# Reshaping a nanobody against a bacterial DUF1971 protein

The starting design is a nanobody that lies across the strands of a bacterial DUF1971 domain-containing protein, touching it with all three CDR loops and part of its framework.

Target sequence: MNFERIPKEYTIKRSTAFFTPETVPKALLSLHNTAPGVYGQICVMNGTLSYYGFANKDDSHPELTRIIEAGSFTTTPPQYWHRVELSEDAIFNINFWSEPK

Starting nanobody: EVQLVESGGGLVQPGGSLTLSCAASGFTISKYALAWYRQAPGKKRELVAGIPIGGDTLYMDSVKGRFTISRDNAKNSVYLQMNSLRAEDTAVYYCATMRFGRGLPYNPGGRFLLWGQGTLVTVSS

Co-folded model of the target and the binder:
Amino acid sequence: MNFERIPKEYTIKRSTAFFTPETVPKALLSLHNTAPGVYGQICVMNGTLSYYGFANKDDSHPELTRIIEAGSFTTTPPQYWHRVELSEDAIFNINFWSEPK
Amino acid sequence: EVQLVESGGGLVQPGGSLTLSCAASGFTISKYALAWYRQAPGKKRELVAGIPIGGDTLYMDSVKGRFTISRDNAKNSVYLQMNSLRAEDTAVYYCATMRFGRGLPYNPGGRFLLWGQGTLVTVSS
Repeated sequence: MNFERIPKEYTIKRSTAFFTPETVPKALLSLHNTAPGVYGQICVMNGTLSYYGFANKDDSHPELTRIIEAGSFTTTPPQYWHRVELSEDAIFNINFWSEPK
Repeated sequence: EVQLVESGGGLVQPGGSLTLSCAASGFTISKYALAWYRQAPGKKRELVAGIPIGGDTLYMDSVKGRFTISRDNAKNSVYLQMNSLRAEDTAVYYCATMRFGRGLPYNPGGRFLLWGQGTLVTVSS
């Protein structure tokens, strides 16, 4: 099963700092989503990151689970409910992609 | 045609200092996140330090306070200043950039780092 790919014409609008388990915003560790038209690209620089996607905000069980290793990334489509879990040595950042101006 | 070339490695005694350089060609480093990784014999390549596009530089705990990553956009180069070197810092050091190729960036396990060939640092008495 594949996530929706980021459209070819999209550009990076924002790129976060490199987060660790100690610096990651707590909102990313709980269920959240991106704004309309905004794709997230979660790039793992070190350790591992577990991604959990949910069909509905109130679901207790994910419909999608992925483990992302260092050097690899995953995407999260606009408005898709998800949360992440980090290994102790995880370092990652997020690029946000949307339509060119 | 896109390359990263590391230099400045060598043999150094414990407690010594060394500056690594990484010259980029075929692209402009100011638009990308940059990092140094290292790989000791028999071990996995590990992150050492990074400069994101936005936000502060990051250092792994094992090097924090001893290593400094920096960039010089005019020279299209990134540097790693290594101080108070220890035997466990012995490794091949790789410069890396977060570049995304043509096409769209979702696949399970999709790769996003461009690497140089590495430069060897040996810390030994």

Numbering is sequential along each chain, with no antibody scheme. The nanobody's Ala33, Pro52 and Leu58 gather around target Phe18, while its framework meets target Met45, Asn46 and Ile91. CDR3 covers target Cys43, Trp97 and the stretch from Gly71 to Phe73.

Every structure and every shift in binding here comes from computation, not experiment. Each candidate is compared with the baseline, the best design so far.

## Y106L and F112Q

In CDR3, Tyr106 makes a backbone hydrogen bond to target Arg5, and Phe112 covers target Cys43, Met45 and Gly71 to Phe73. Replacing both is predicted to be advantageous, and sets a new baseline. Leu106 grazes target Phe73, and Gln112 keeps a backbone bond with target Gly71. Binder Met98 now reaches target Gly71 to Phe73, perhaps using space the ring vacated.

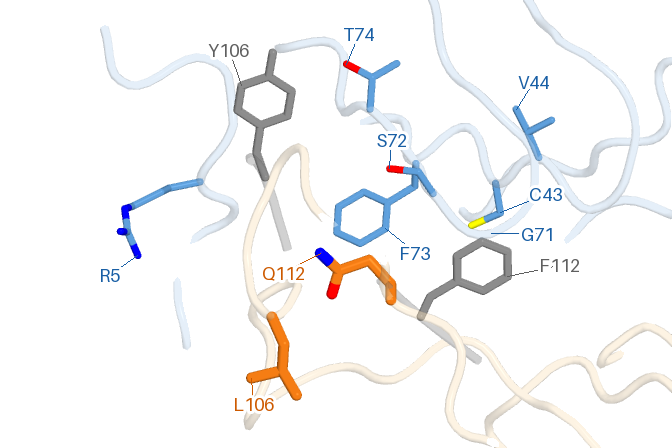
Y106L and F112Q near target Arg5, Gly71 and Phe73, with old side chains gray, new ones orange and target residues blue. Throughout, dashed lines are the polar contacts of just the one model drawn; some don't hold up in repeat predictions, and the text doesn't count them.

## A33P and G103R

Ala33 in CDR1 rests on target Phe18, and Gly103 in CDR3 skims target Ile6 to Lys8. This pair is predicted to be severely damaging. Pro33 still meets Phe18, while Arg103 finds no lasting partner. Either could strain its loop by restricting the backbone.

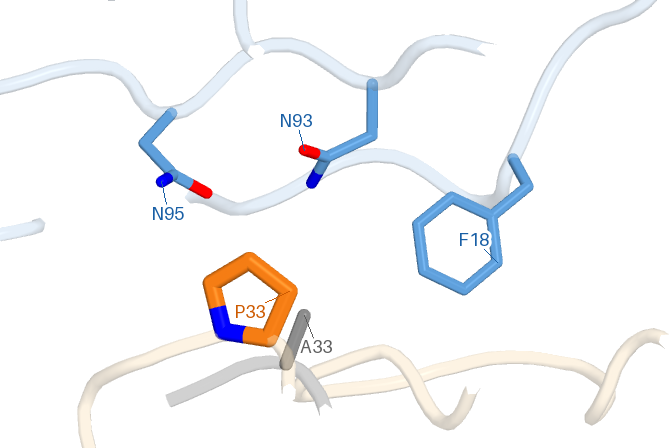
A33P beside target Phe18, Asn93 and Asn95.

## P105V and Q112F

Pro105 and Gln112 both lean on target Phe73. The mutations are predicted to be damaging. Val105 loses contact, while Phe112 regains its broad footprint and seems to displace binder Met98 from target Gly71 to Phe73.

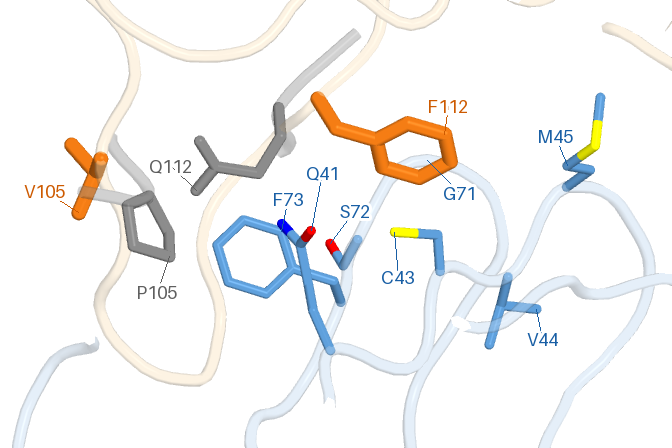
P105V and Q112F near target Cys43, Met45 and Phe73.

## G103I

Gly103, at the fringe of target Ile6 to Lys8, now changes alone. Isoleucine is predicted to be damaging. It reaches target Arg5, but binder Phe100 leaves target Gln41 and Trp97, suggesting that glycine helps the loop seat its other residues.

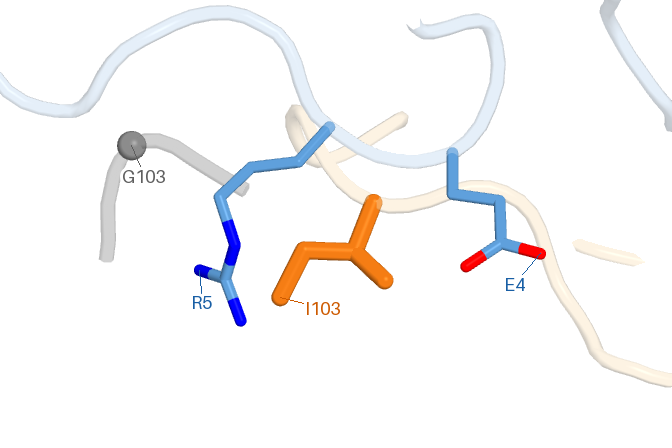
G103I near target Glu4 and Arg5, with the old binder overlaid on the new pose.

## P52F, M98V and L104D

Pro52 in CDR2 touches target Ala17 and Phe18, Met98 spans target Cys43 and Gly71 to Phe73, and Leu104 meets target Arg5 and Ile6. Together, the mutations are predicted to be highly damaging. Phe52 keeps its partners, Val98 retains only Cys43, and Asp104 disengages. The pose shifts and binder Gln112 loses its backbone bond, so a loosened CDR3 may be responsible.

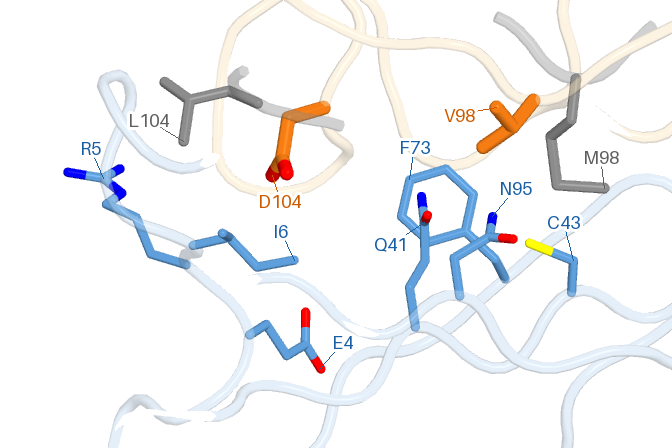
M98V and L104D near target Arg5, Ile6 and Cys43.

## G103W and P105M

Gly103 lies lightly against target Ile6 to Lys8, and Pro105 sits on target Phe73. Enlarging both is predicted to be damaging. Trp103 only brushes target Lys8, and Met105 target Arg5 and Phe73. The loop may lose its preferred shape for little return.

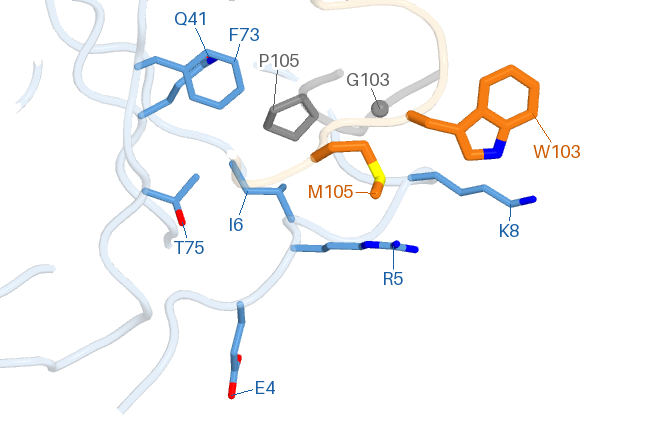
G103W and P105M near target Arg5, Lys8 and Phe73.

## L113F

Leu113, late in CDR3, contacts only target Gly71. Phenylalanine here is predicted to be advantageous and is carried forward. In a shifted pose, Phe113 covers target Cys43, Val44 and Gly71 to Phe73, adding a backbone hydrogen bond with Gly71. Glycine leaves the target backbone exposed, which probably suits a flat ring.

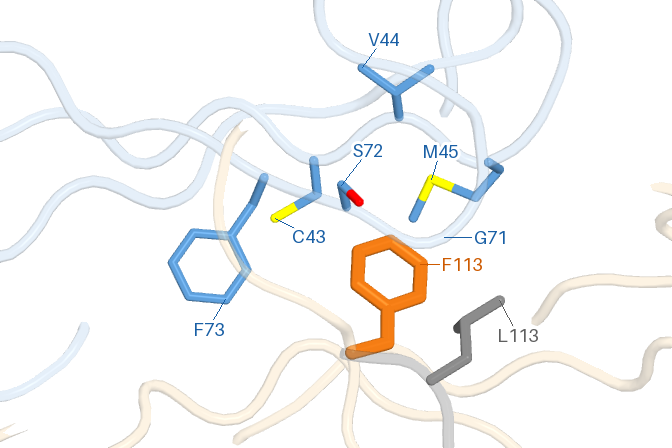
L113F beside target Cys43, Gly71 and Phe73.

## D56I and L106Y

Asp56 in CDR2 has no regular partner, and Leu106 now rests on target Phe73. This candidate's mutations are predicted to be damaging. Ile56 stays unengaged, while Tyr106 hydrogen-bonds to the backbone of target Phe3. Binder Met98 loses a backbone bond to target Gln41, which may offset that gain.

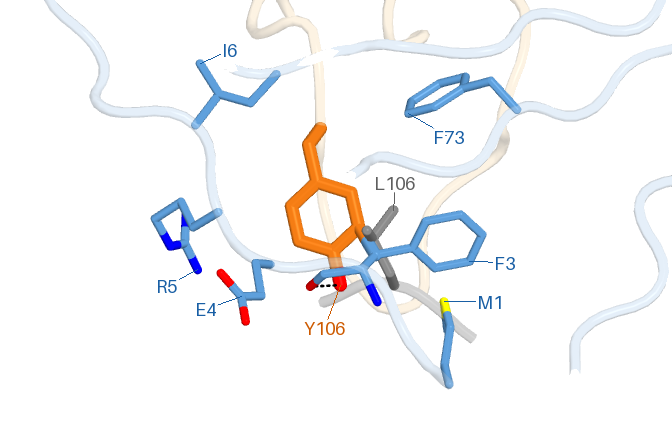
L106Y near target Phe3 and Phe73, with the old binder overlaid on the new pose.

## P52W

Pro52 sits against target Phe18. Tryptophan in its place is predicted to be strongly damaging. It touches target Ala17 as well as Phe18, but binder Phe100 leaves target Ile6 and Phe73. Proline's compact, rigid ring may matter more than extra surface.

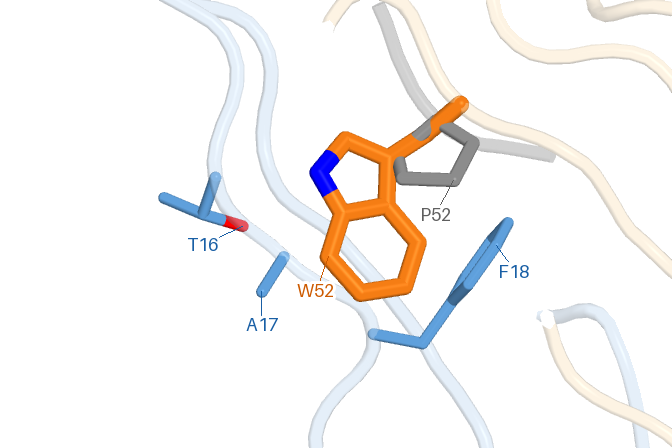
P52W beside target Thr16, Ala17 and Phe18.

## R111W

Arg111 in CDR3 lies against target Phe73, and their backbones share a hydrogen bond. The swap is predicted to be damaging. Trp111 merely grazes target Ser72 and Phe73, and the lost backbone pairing is a likely cost.

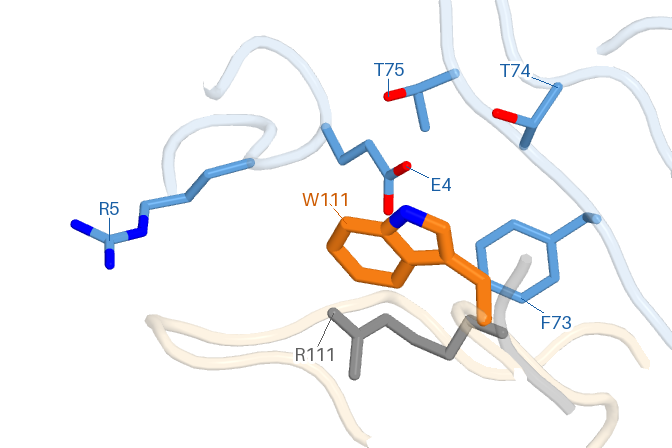
R111W near target Phe73, Thr74 and Thr75.

## L106Q and F113L

Leu106 touches target Phe73, and Phe113 covers the patch around target Gly71. Changing both is predicted to be damaging. The pose moves, Gln106 meets target Arg5, and Leu113 keeps only Gly71, without the backbone bond. Losing the ring probably contributes.

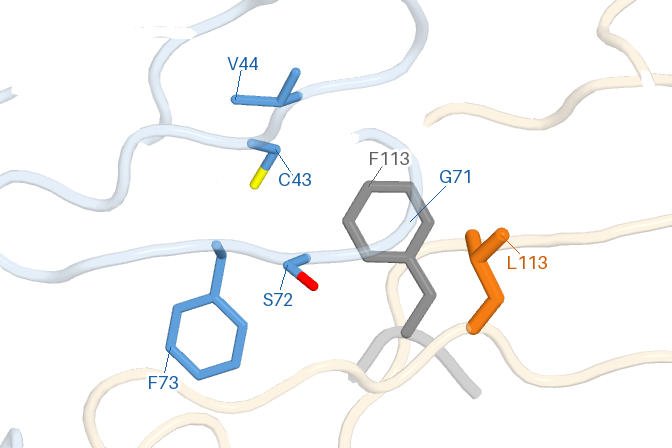
F113L beside target Cys43, Gly71 and Phe73.

## Q112F

In this baseline, Gln112 only skims target Gly71 to Phe73. On its own, phenylalanine is predicted to be damaging. It bonds to the target's Gly71 backbone and meets Phe73, but the pose shifts and contacts with target Ile12 and Gln41 are lost. The adjacent rings at 112 and 113 may compete for one patch.

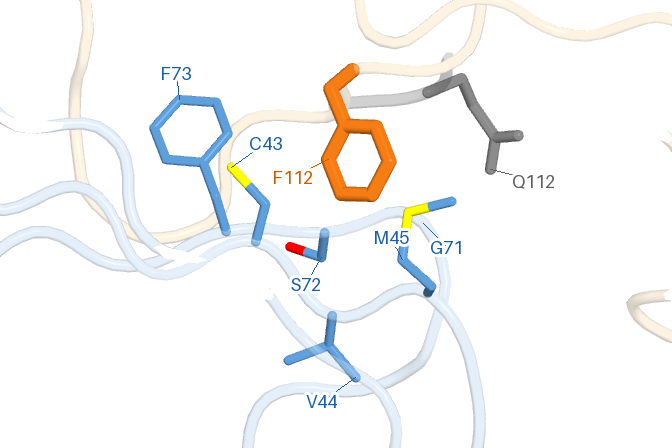
Q112F near target Gly71 and Phe73, with the old binder overlaid on the new pose.

## G54D, Q112F and F113L

Gly54 in CDR2 has no stable contact, while Gln112 brushes the target's Gly71 patch and Phe113 covers it. The combination is predicted to be damaging. Asp54 grazes target Ser15 to Ala17, Phe112 takes over the patch in a shifted pose, and Leu113 touches only Gly71. The ring seems better placed at 113, though Asp54 could share the blame.

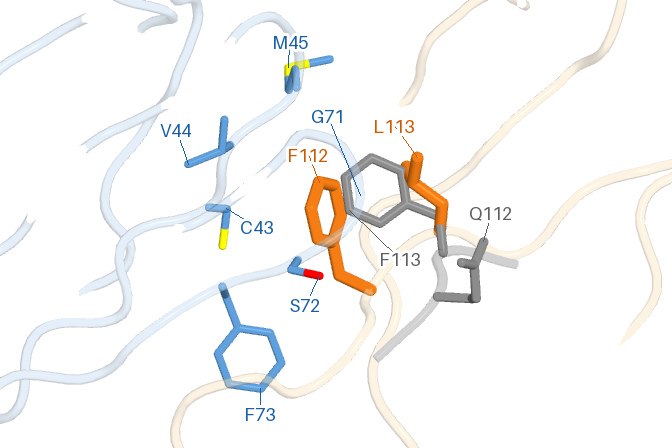
Q112F and F113L near target Cys43 and Gly71, with the old binder overlaid on the new pose.

## P52S, L106F and F113L

Pro52 contacts target Phe18, Leu106 target Phe73, and Phe113 the target's Gly71 patch. These mutations are predicted to be very damaging. Ser52 keeps Phe18, but binder Ala33 loses it as the pose moves. Phe106 makes only glancing contacts and Leu113 holds just Gly71, so two parts of the interface may weaken at once.

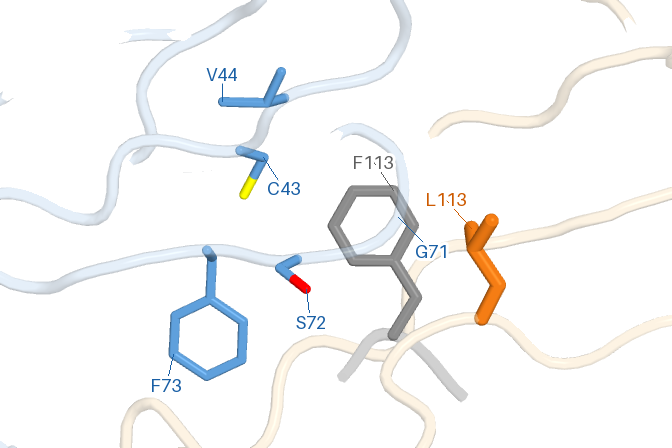
F113L near target Val44, Gly71 and Ser72.

## M98I, F100Y and N107S

Met98 touches target Cys43 and makes a backbone bond to target Gln41. Phe100 meets target Ile6, Phe73, Thr75 and Trp97, while Asn107 has no lasting partner. The trio is predicted to be advantageous and joins the baseline.

In the adjusted pose, Ile98 contacts target Cys43, Met45 and Gly71, Tyr100 lies against target Gln41, Phe73 and Trp97, and Ser107 stays free. Branched isoleucine may suit its nonpolar neighbors, and tyrosine its partly polar site, but no mutation can be credited alone.

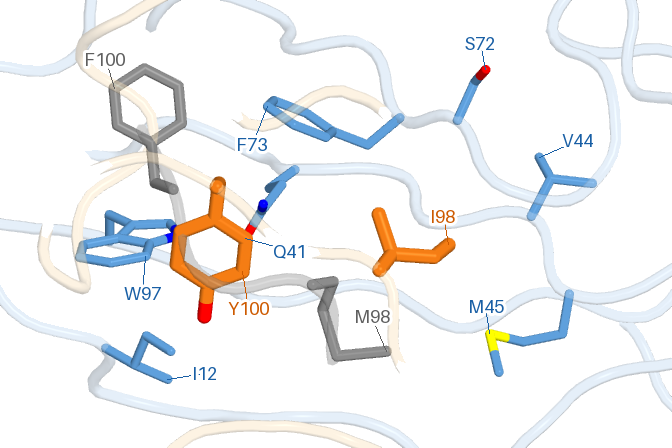
M98I and F100Y near target Gln41, Met45, Phe73 and Trp97.

## R99Y and F113P

Arg99 brushes target Phe73. Phe113 now rests on target Met45, Ala70 and Gly71, keeping its backbone bond. Mutating both is predicted to be severely damaging. Tyr99 has no steady partner, and Pro113 touches only Gly71. Proline lacks both an aromatic ring and a backbone NH, which could explain the lost packing and bond.

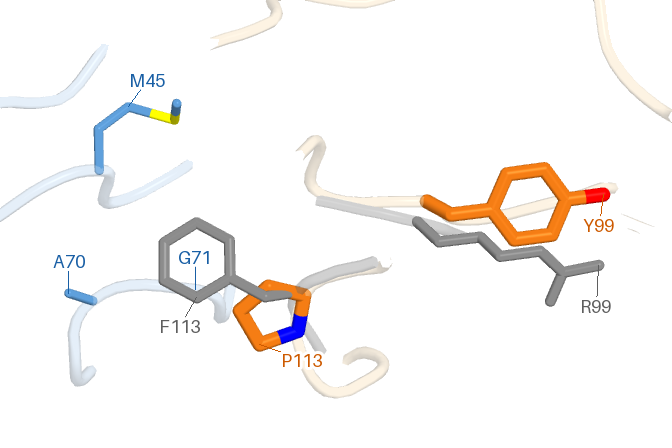
R99Y and F113P with target Met45, Ala70 and Gly71.

## P105M, L106D and F113Y

Pro105 skims target Arg5, Phe73 and Thr75, Leu106 is now unengaged, and Phe113 covers target Met45, Ala70 and Gly71. This set is predicted to be highly damaging. Yet Met105 meets target Ile6, Asp106 forms a salt bridge with target Arg5, and Tyr113 adds a hydrogen bond to the target's Val44 backbone. Those contacts do not explain the result, though the shifted pose pulls binder Ile98 off target Met45 and Gly71.

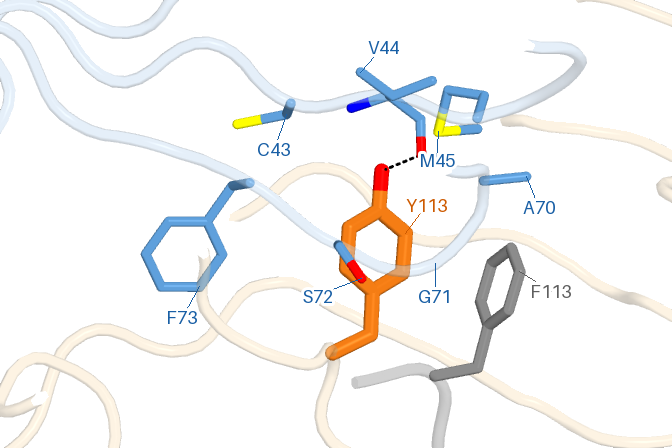
F113Y beside target Val44, Met45 and Gly71.

## F113H

Phe113, lying on target Met45, Ala70 and Gly71, changes alone. Histidine is predicted to be strongly damaging. The pose shifts, leaving His113 on Gly71 with no backbone bond. A smaller, more polar ring appears to suit this nonpolar patch poorly.

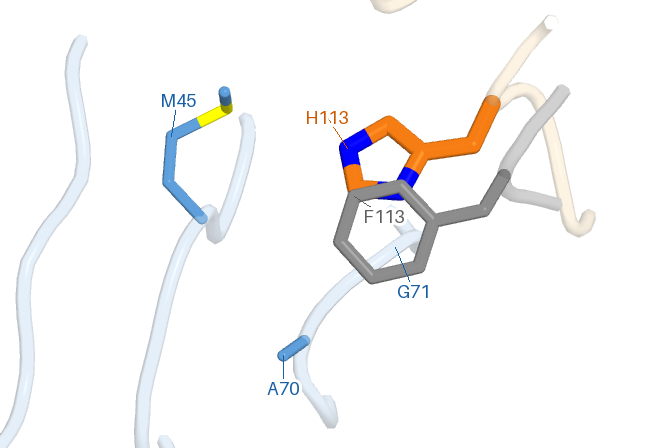
F113H beside target Met45, Ala70 and Gly71.

## What this target wants

The best design carries M98I, F100Y, Y106L, N107S, F112Q and L113F. Together they are predicted to be highly advantageous over the start, and the interface is modelled with confidence.

Final nanobody: EVQLVESGGGLVQPGGSLTLSCAASGFTISKYALAWYRQAPGKKRELVAGIPIGGDTLYMDSVKGRFTISRDNAKNSVYLQMNSLRAEDTAVYYCATIRYGRGLPLSPGGRQFLWGQGTLVTVSS

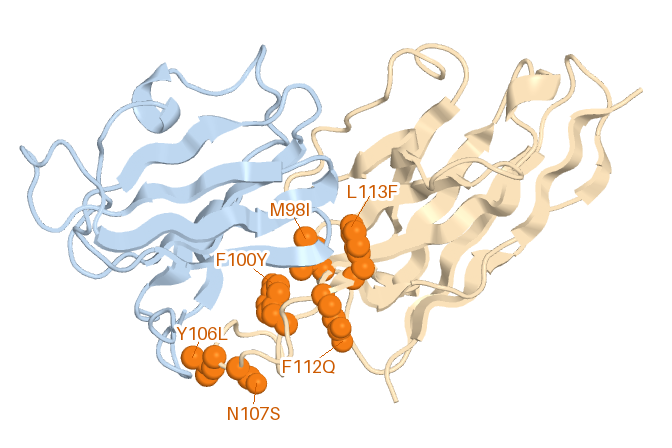
The final complex, with the target pale blue, the binder pale orange and mutated side chains as orange spheres.

The predictions favor a CDR3 whose backbone pairs with target Gly71. They prefer phenylalanine at binder position 113, over target Met45, Ala70 and Gly71, with glutamine at 112 and arginine at 111. Nonpolar Ile98 by target Cys43 and aromatic Tyr100 by target Phe73 and Trp97 are favored as part of a group. Elsewhere, the binder's compact Ala33 and Pro52 join Leu58 around target Phe18, and its unchanged framework holds target Met45, Asn46 and Ile91.

The predictions disfavor replacing the binder's Pro52 or Gly103, adding a ring at 111 or 112, and trading Phe113 for leucine or histidine. Extra contacts at one position, even a salt bridge, often come with losses elsewhere, so the modelled fit of the whole loop is the better guide.